A histidine on a β-strand near the N-terminus marks the binding site of this target, a DUF7793 domain-containing protein from Bacteroidota. The strand offers its backbone for pairing, and a neighbouring helix adds a hydrophobic surface. The binder is a miniprotein of 79 residues. Every structure and every verdict on binding here comes from prediction, with nothing measured in the laboratory.

Target sequence: MALHFRADGILHVNVITEQEVTAEQVKETVDFTKNILKGERVPHLITTEKPYVIPNNEAREYLASKHREEISCADAYILKSLAQKIIAKFYIRINKPRIPTNFFTDNDSAIIWLKTFI

Starting binder: MEEIEESDGKGTYEARLRADGKTVEIRAKFPKDDERARRAFAYFVRRYRNSGRSLAALRRLAKRFARRTGLPVDIFIPL

Modelled complex:
Amino acid sequence: MALHFRADGILHVNVITEQEVTAEQVKETVDFTKNILKGERVPHLITTEKPYVIPNNEAREYLASKHREEISCADAYILKSLAQKIIAKFYIRINKPRIPTNFFTDNDSAIIWLKTFI
Amino acid sequence: MEEIEESDGKGTYEARLRADGKTVEIRAKFPKDDERARRAFAYFVRRYRNSGRSLAALRRLAKRFARRTGLPVDIFIPL
């Protein structure tokens, strides 16, 4: 993972791994971010380096949990592939994230949406 | 490596510091000839360094710098 605390207040998280995203990787990132934010919640922009990278079941459960809510007030995911679009629908329907969650194919639209939560 | 660098033609100034085993980059954009902004940025980086490189302190100091100067600051952390 690479983190960019943007000047506009959005936290951009870029997923660098070429493998499925695991719950351990998500937990590590959430814990790291929590230690920086000290109770603050910020909008997140989530991107992947590779278009076919998706979270596994345990990772999606963690992303939808109260742990995510502690650091994020809104999540925008950039989708680049059919596989990511399919998992996005499943994530909404089945895992039911606790915070505003939306999906985009371009960064600018996602950033506009995220800024409504600042 | 802990340094302040100027990016060619863009007036970008950055510091690369280590925190929690990571190389943290702190970037601010301001005109090349703005010596007041340059000194303020160097002071901000020094305050972060003197905080023991606490990333929570970094975020607070960056917000203070941006508020006082009107200059945006970006922070990059590889995890």

The binder's fourth strand pairs with the target's strand, with Ile75, Ile77 and Leu79 making backbone hydrogen bonds to target Phe5, Leu3 and Met1, respectively. Binder Asp74 and Phe76 meet the histidine, His4. From the binder's second helix, Leu55 and Ala56 cover the region of target Phe32, Ile36 and Lys38, while Arg59 and Lys63 form salt bridges with target Glu40. Each mutant carries substitutions in the binder and is compared with the baseline, the best design up to that point.

The first mutant, F76M, replaces the ring on the fourth strand that rests against target His4. By the model, it is less likely to bind. Methionine still reaches His4, so the contacts do not explain the loss, though a flexible chain may fit the histidine less snugly than a flat ring.

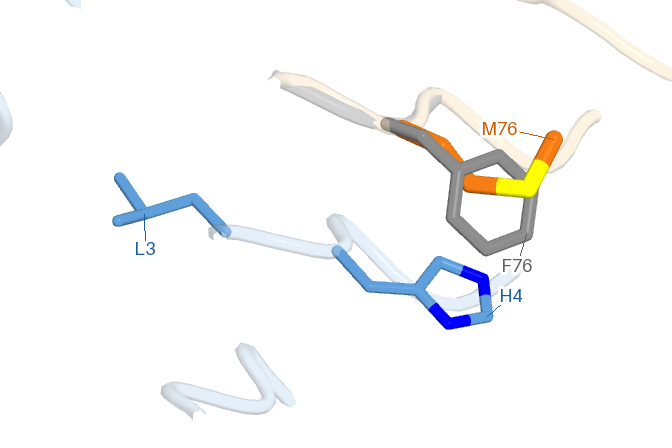
F76M beside target Leu3 and His4, with the old side chain in gray, the new one in orange and target residues in blue. Each close-up shows one of several predicted models, with close polar atoms joined by dashes; a bond that most other predictions lack is treated as absent in the text.

D20L changes a loop aspartate that has no consistent contact with the target. The predicted likelihood of binding falls. Leucine makes no lasting contact either, so the cause may lie within the binder, where aspartate is generally better suited to an exposed turn.

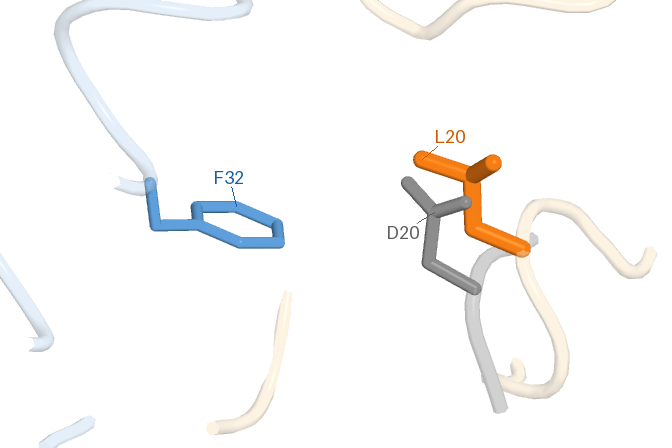
D20L, with target Phe32.

D74W replaces a fourth-strand aspartate that lies against target His4 and hydrogen-bonds both to it and to the backbone of Ala7. This mutant is far less likely to bind, by the model. The binder shifts, and tryptophan ends up against target Glu28 and Thr29, hydrogen-bonding to the latter. Binder Ile75 gains a backbone bond to target Leu3, while Ala56 loses target Ile36 and Lys38, and Lys63 loses its salt bridge. The aspartate's polar contacts probably help hold the strands in register.

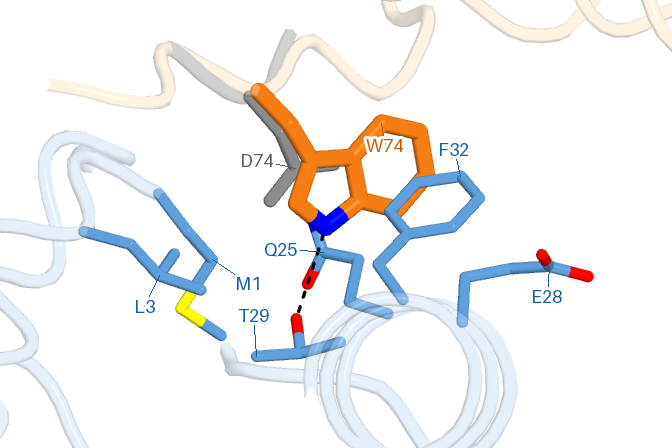
D74W, with the old binder laid onto the new pose, among target Met1, Leu3, Glu28, Thr29 and Phe32.

P78R acts near the end of the same strand, where proline only grazes target Met1. The model judges the mutant more likely to bind, and it becomes the baseline. Arginine lies against target Ile16, although binder Arg59 loses touch with Ile36. The long hydrocarbon stem of arginine can plausibly cover a hydrophobic residue while leaving its charge in water. Removing proline may also ease the strand's geometry.

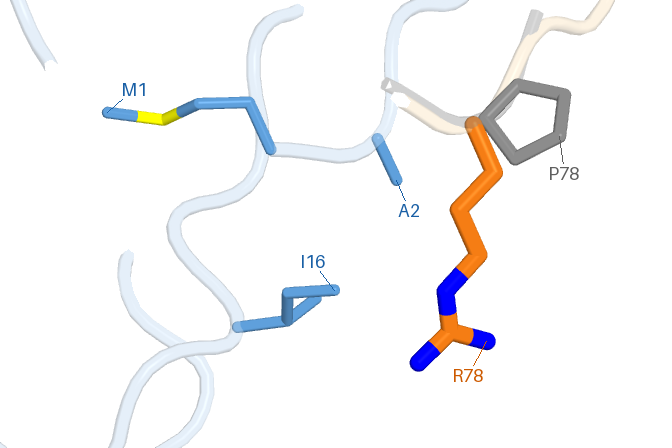
P78R, with target Met1, Ala2 and Ile16.

F76M is now made in the Arg78 background, again removing the ring that meets target His4. This time the mutant is about as likely to bind as the baseline, by the model, and phenylalanine stays. Methionine keeps the His4 contact as before. Any advantage of the ring therefore seems to depend on the background.

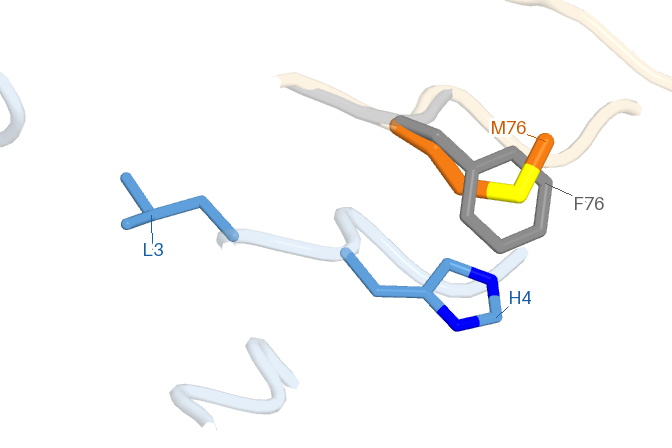
F76M in the Arg78 background, with target Leu3 and His4.

R78L exchanges the arginine lying against target Ile16 for a shorter, hydrophobic residue. Binding becomes less likely in the prediction. Leucine settles on target Ala2 instead, and binder Arg59 picks up Ile36 and Leu37 without making up the difference. Reach appears to matter more at position 78 than hydrophobicity alone.

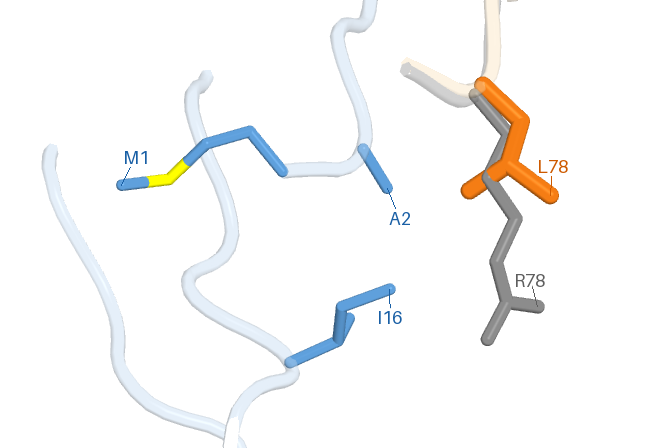
R78L, with target Met1, Ala2 and Ile16.

The next mutant combines K22M, I77L and R78D. In the baseline, Lys22 on the third strand touches target Phe32, Ile77 pairs with Leu3 and contacts Leu3 and Phe32, and Arg78 reaches Ile16. By the model, the combination is less likely to bind. Met22 retains Phe32, while Leu77 keeps the backbone bond and rests on target Phe5 and Phe32. Asp78 merely brushes Met1 and Ala2, and binder Arg59 gains Ile36 and Leu37. Losing Ile16 fits the leucine result, but no one substitution can be blamed.

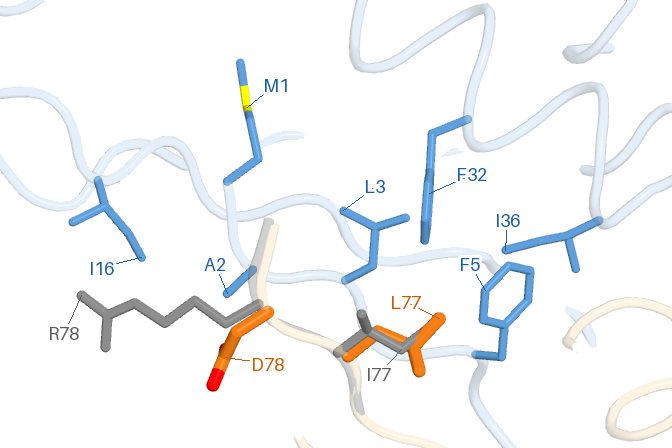
I77L and R78D, with target Leu3, Phe5, Ile16 and Phe32 among the surrounding residues.

K22R, D74Y and F76N together alter the lysine against target Phe32, the aspartate bonded to His4 and Ala7, and the ring beside His4. The model finds this mutant much less likely to bind. It cannot place the binder reliably, so no new contacts can be read. Another aromatic residue at position 74 is a plausible cause, although the other substitutions may contribute.

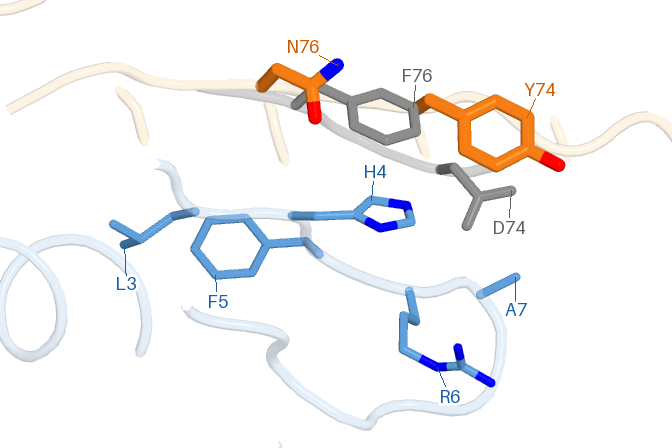
D74Y and F76N, with the target from Leu3 to Ala7.

R78K swaps the arginine at target Ile16 for the other long, basic residue. The predicted likelihood of binding is essentially unchanged, and arginine is retained. Lysine also reaches Ile16, and binder Arg59 regains Ile36. A long stem with a charged tip thus seems sufficient, with no special need for the guanidinium group.

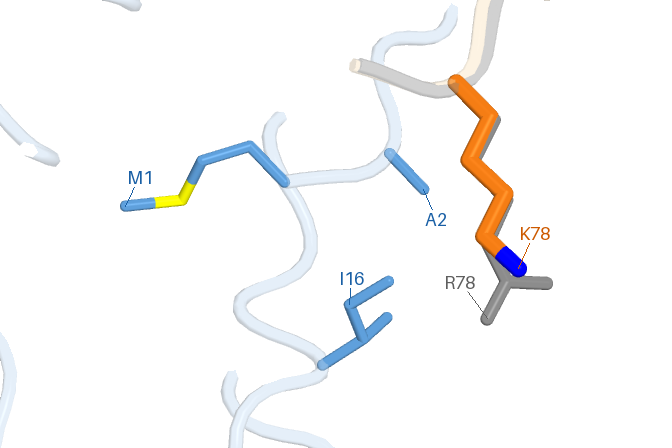
R78K, with target Met1, Ala2 and Ile16.

A56W, V73F and D74Y introduce three aromatic residues. Helical Ala56 sits against target Ile36 and Lys38, Val73 in a loop skims Phe5 and Ala7, and Asp74 bonds to His4 and Ala7. By the model, binding is far less likely. No dependable arrangement of the complex emerges. Crowding and loss of the aspartate's hydrogen bonds are both reasonable explanations, and this mutant cannot separate them.

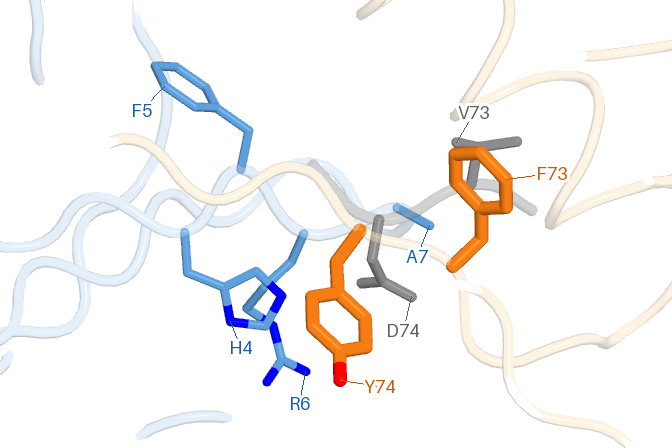
D74Y and V73F, with target His4, Phe5, Arg6 and Ala7.

R59N shortens the helical arginine that touches target Phe5 and forms a salt bridge with Glu40. The modelled likelihood of binding drops sharply. Asparagine reaches only target Ile36, which binder Ala56 no longer contacts. Arginine apparently does two jobs, covering a hydrophobic surface with its stem and pairing its tip with a carboxylate. A short, neutral amide is poorly equipped for either.

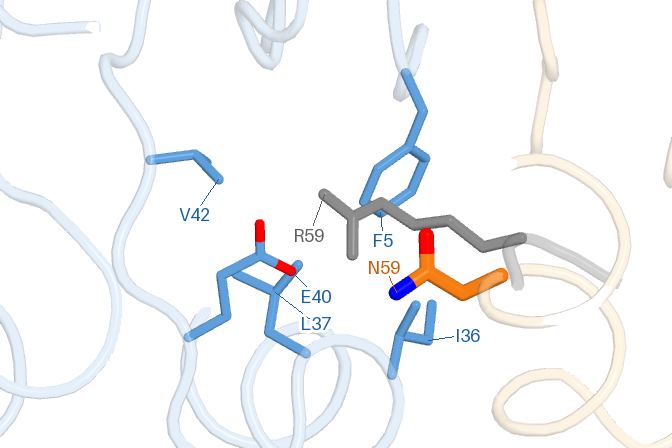
R59N, with target Phe5, Ile36, Leu37, Glu40 and Val42.

I75N, F76L and R78K all fall on the fourth strand, where Ile75 pairs with target Phe5, Phe76 meets His4 and Arg78 reaches Ile16. The mutant is much less likely to bind, according to the model. Asn75 keeps the backbone bond and Leu76 still meets His4, but Lys78 now only skims Met1 and Ala2. Binder Asp74 gains target Arg6, and Leu79 no longer rests against Met1. Since R78K alone is tolerated, suspicion falls on the other substitutions or the combination. Asparagine, for example, favors β-structure much less than isoleucine does.

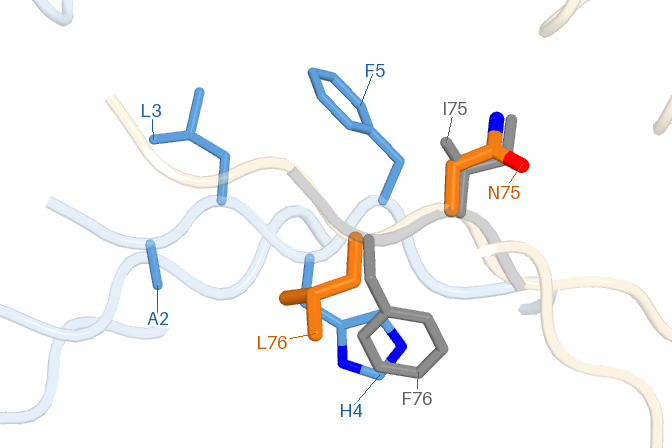
I75N and F76L, with target Ala2, Leu3, His4 and Phe5.

L79F enlarges the binder's terminal residue, which bonds to the backbone of target Met1 and nestles among Met1, Leu3, Thr29 and Phe32. The model rates it less likely to bind. Phenylalanine keeps these contacts and adds target Glu28, and binder Arg59 gains Ile36 and Leu37, but Arg78 loses Ile16. The larger ring may displace the end of the strand, gaining new contacts at the expense of a useful one.

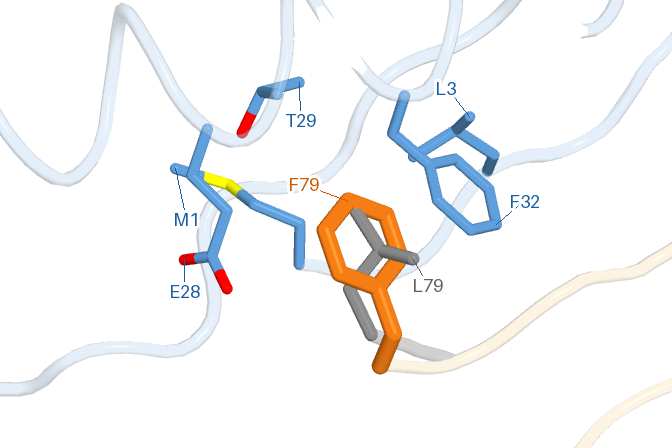
L79F, with target Met1, Leu3, Glu28, Thr29 and Phe32.

G11A, A42R and P72E are spread across the binder. Gly11 in the second strand and Ala42 in the first helix have no lasting contact with the target, while Pro72 in a loop grazes target Ala7. This mutant is more likely to bind, by the model, and all three substitutions enter the baseline. Glu72 now rests against Ala7, and binder Arg59 gains target Leu37. Ala11 and Arg42 remain clear of the interface. The gain could come from the closer contacts or from a steadier fold, and cannot be assigned to any one substitution.

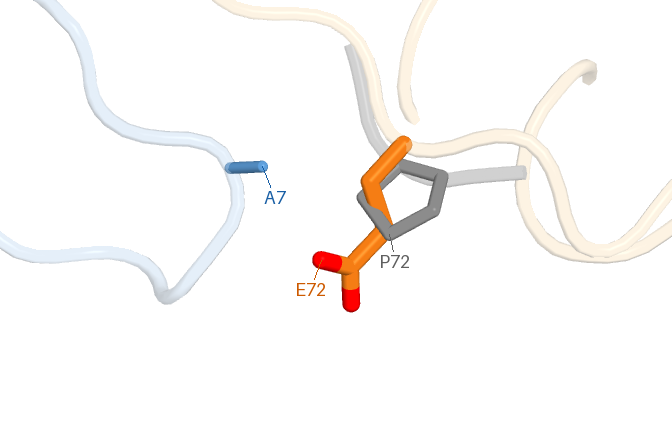
P72E, with target Ala7.

A15L enlarges an alanine in the second strand that makes no regular contact with the target. By the model, the mutant is less likely to bind. Leucine stays away from the target too, so the interface offers no explanation. The extra bulk may disturb the binder's own packing.

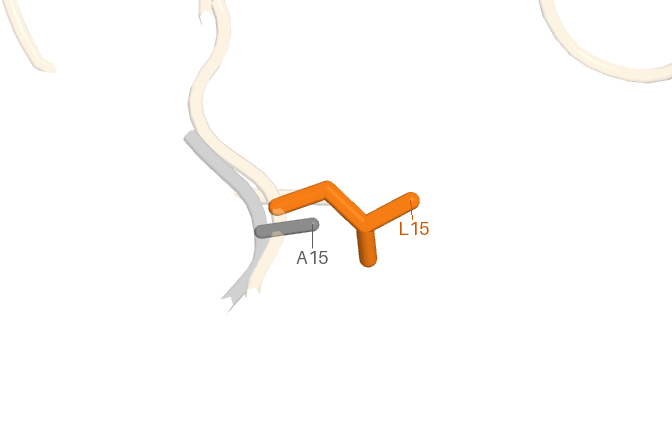
A15L, with no target residue close enough to be drawn.

D74F replaces the aspartate bonded to target His4 and Ala7, this time with a ring that has no polar group. Binding is predicted to be far less likely. Phenylalanine still lies against His4, but the hydrogen bonds are gone. Together with D74W, this suggests that aromatic contact cannot stand in for the small carboxylate.

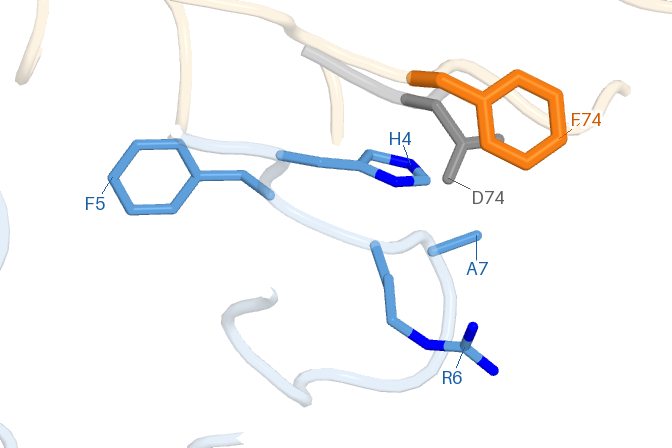
D74F, with target His4, Phe5, Arg6 and Ala7.

L55F alters the helical leucine that covers target Phe32 and Ile36. The model makes this mutant less likely to bind. Phenylalanine touches the same residues, and binder Arg78 gains target Ala2, but Ala56 loses Ile36 and Arg59 loses Phe5. The ring may prop the helix away from the target and loosen its neighbours.

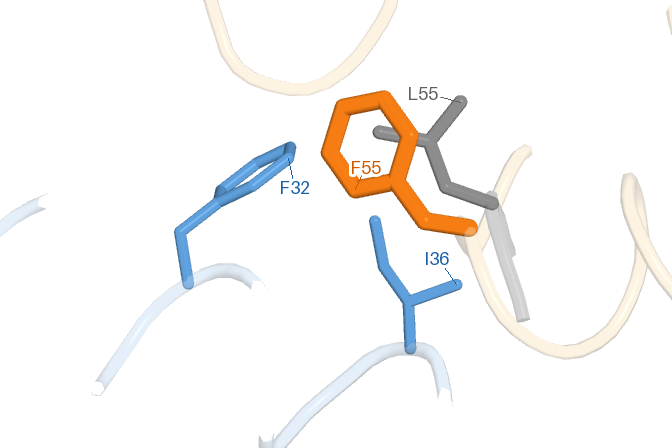
L55F, with target Phe32 and Ile36.

The best design overall carries P78R together with G11A, A42R and P72E. By the model, it is far more likely to bind than the starting design, and its interface is predicted with confidence.

Final binder: MEEIEESDGKATYEARLRADGKTVEIRAKFPKDDERARRAFRYFVRRYRNSGRSLAALRRLAKRFARRTGLEVDIFIRL

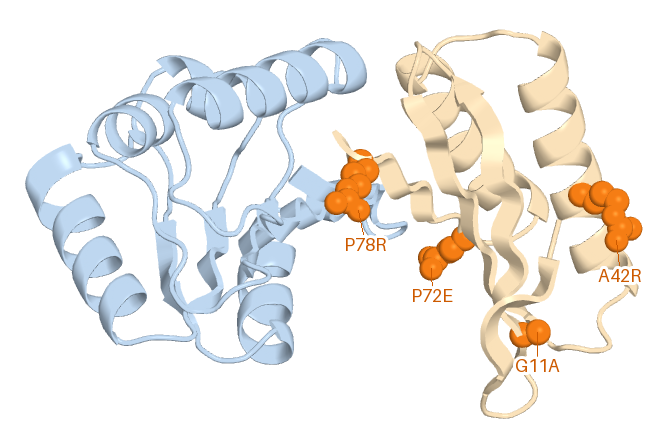
The whole final complex, with the target in pale blue, the binder in pale orange and the side chains that differ from the start as orange spheres.

For this target, the predictions favor a binder strand that pairs with Met1, Leu3 and Phe5 through positions 79, 77 and 75, best represented here by leucine and two isoleucines. Aspartate is preferred at position 74, where it hydrogen-bonds to target His4 and the Ala7 backbone. Position 76 covers His4 with phenylalanine, although methionine can serve in the Arg78 background. Position 78 calls for a long side chain, arginine or lysine, that reaches target Ile16. On the binder's helix, Leu55 and Ala56 suit the surface around target Phe32 and Ile36, and Arg59 supplies both hydrophobic contact and a salt bridge to Glu40, alongside that of Lys63. Glu72 against target Ala7 is supported only in combination with binder Ala11 and Arg42.

The predictions disfavor aromatic residues at position 74 and a short, neutral residue at 59 most strongly. They also argue against enlarging the leucines at 55 and 79 to phenylalanine, shortening the side chain at 78, and placing leucine at 15 or 20, away from the interface.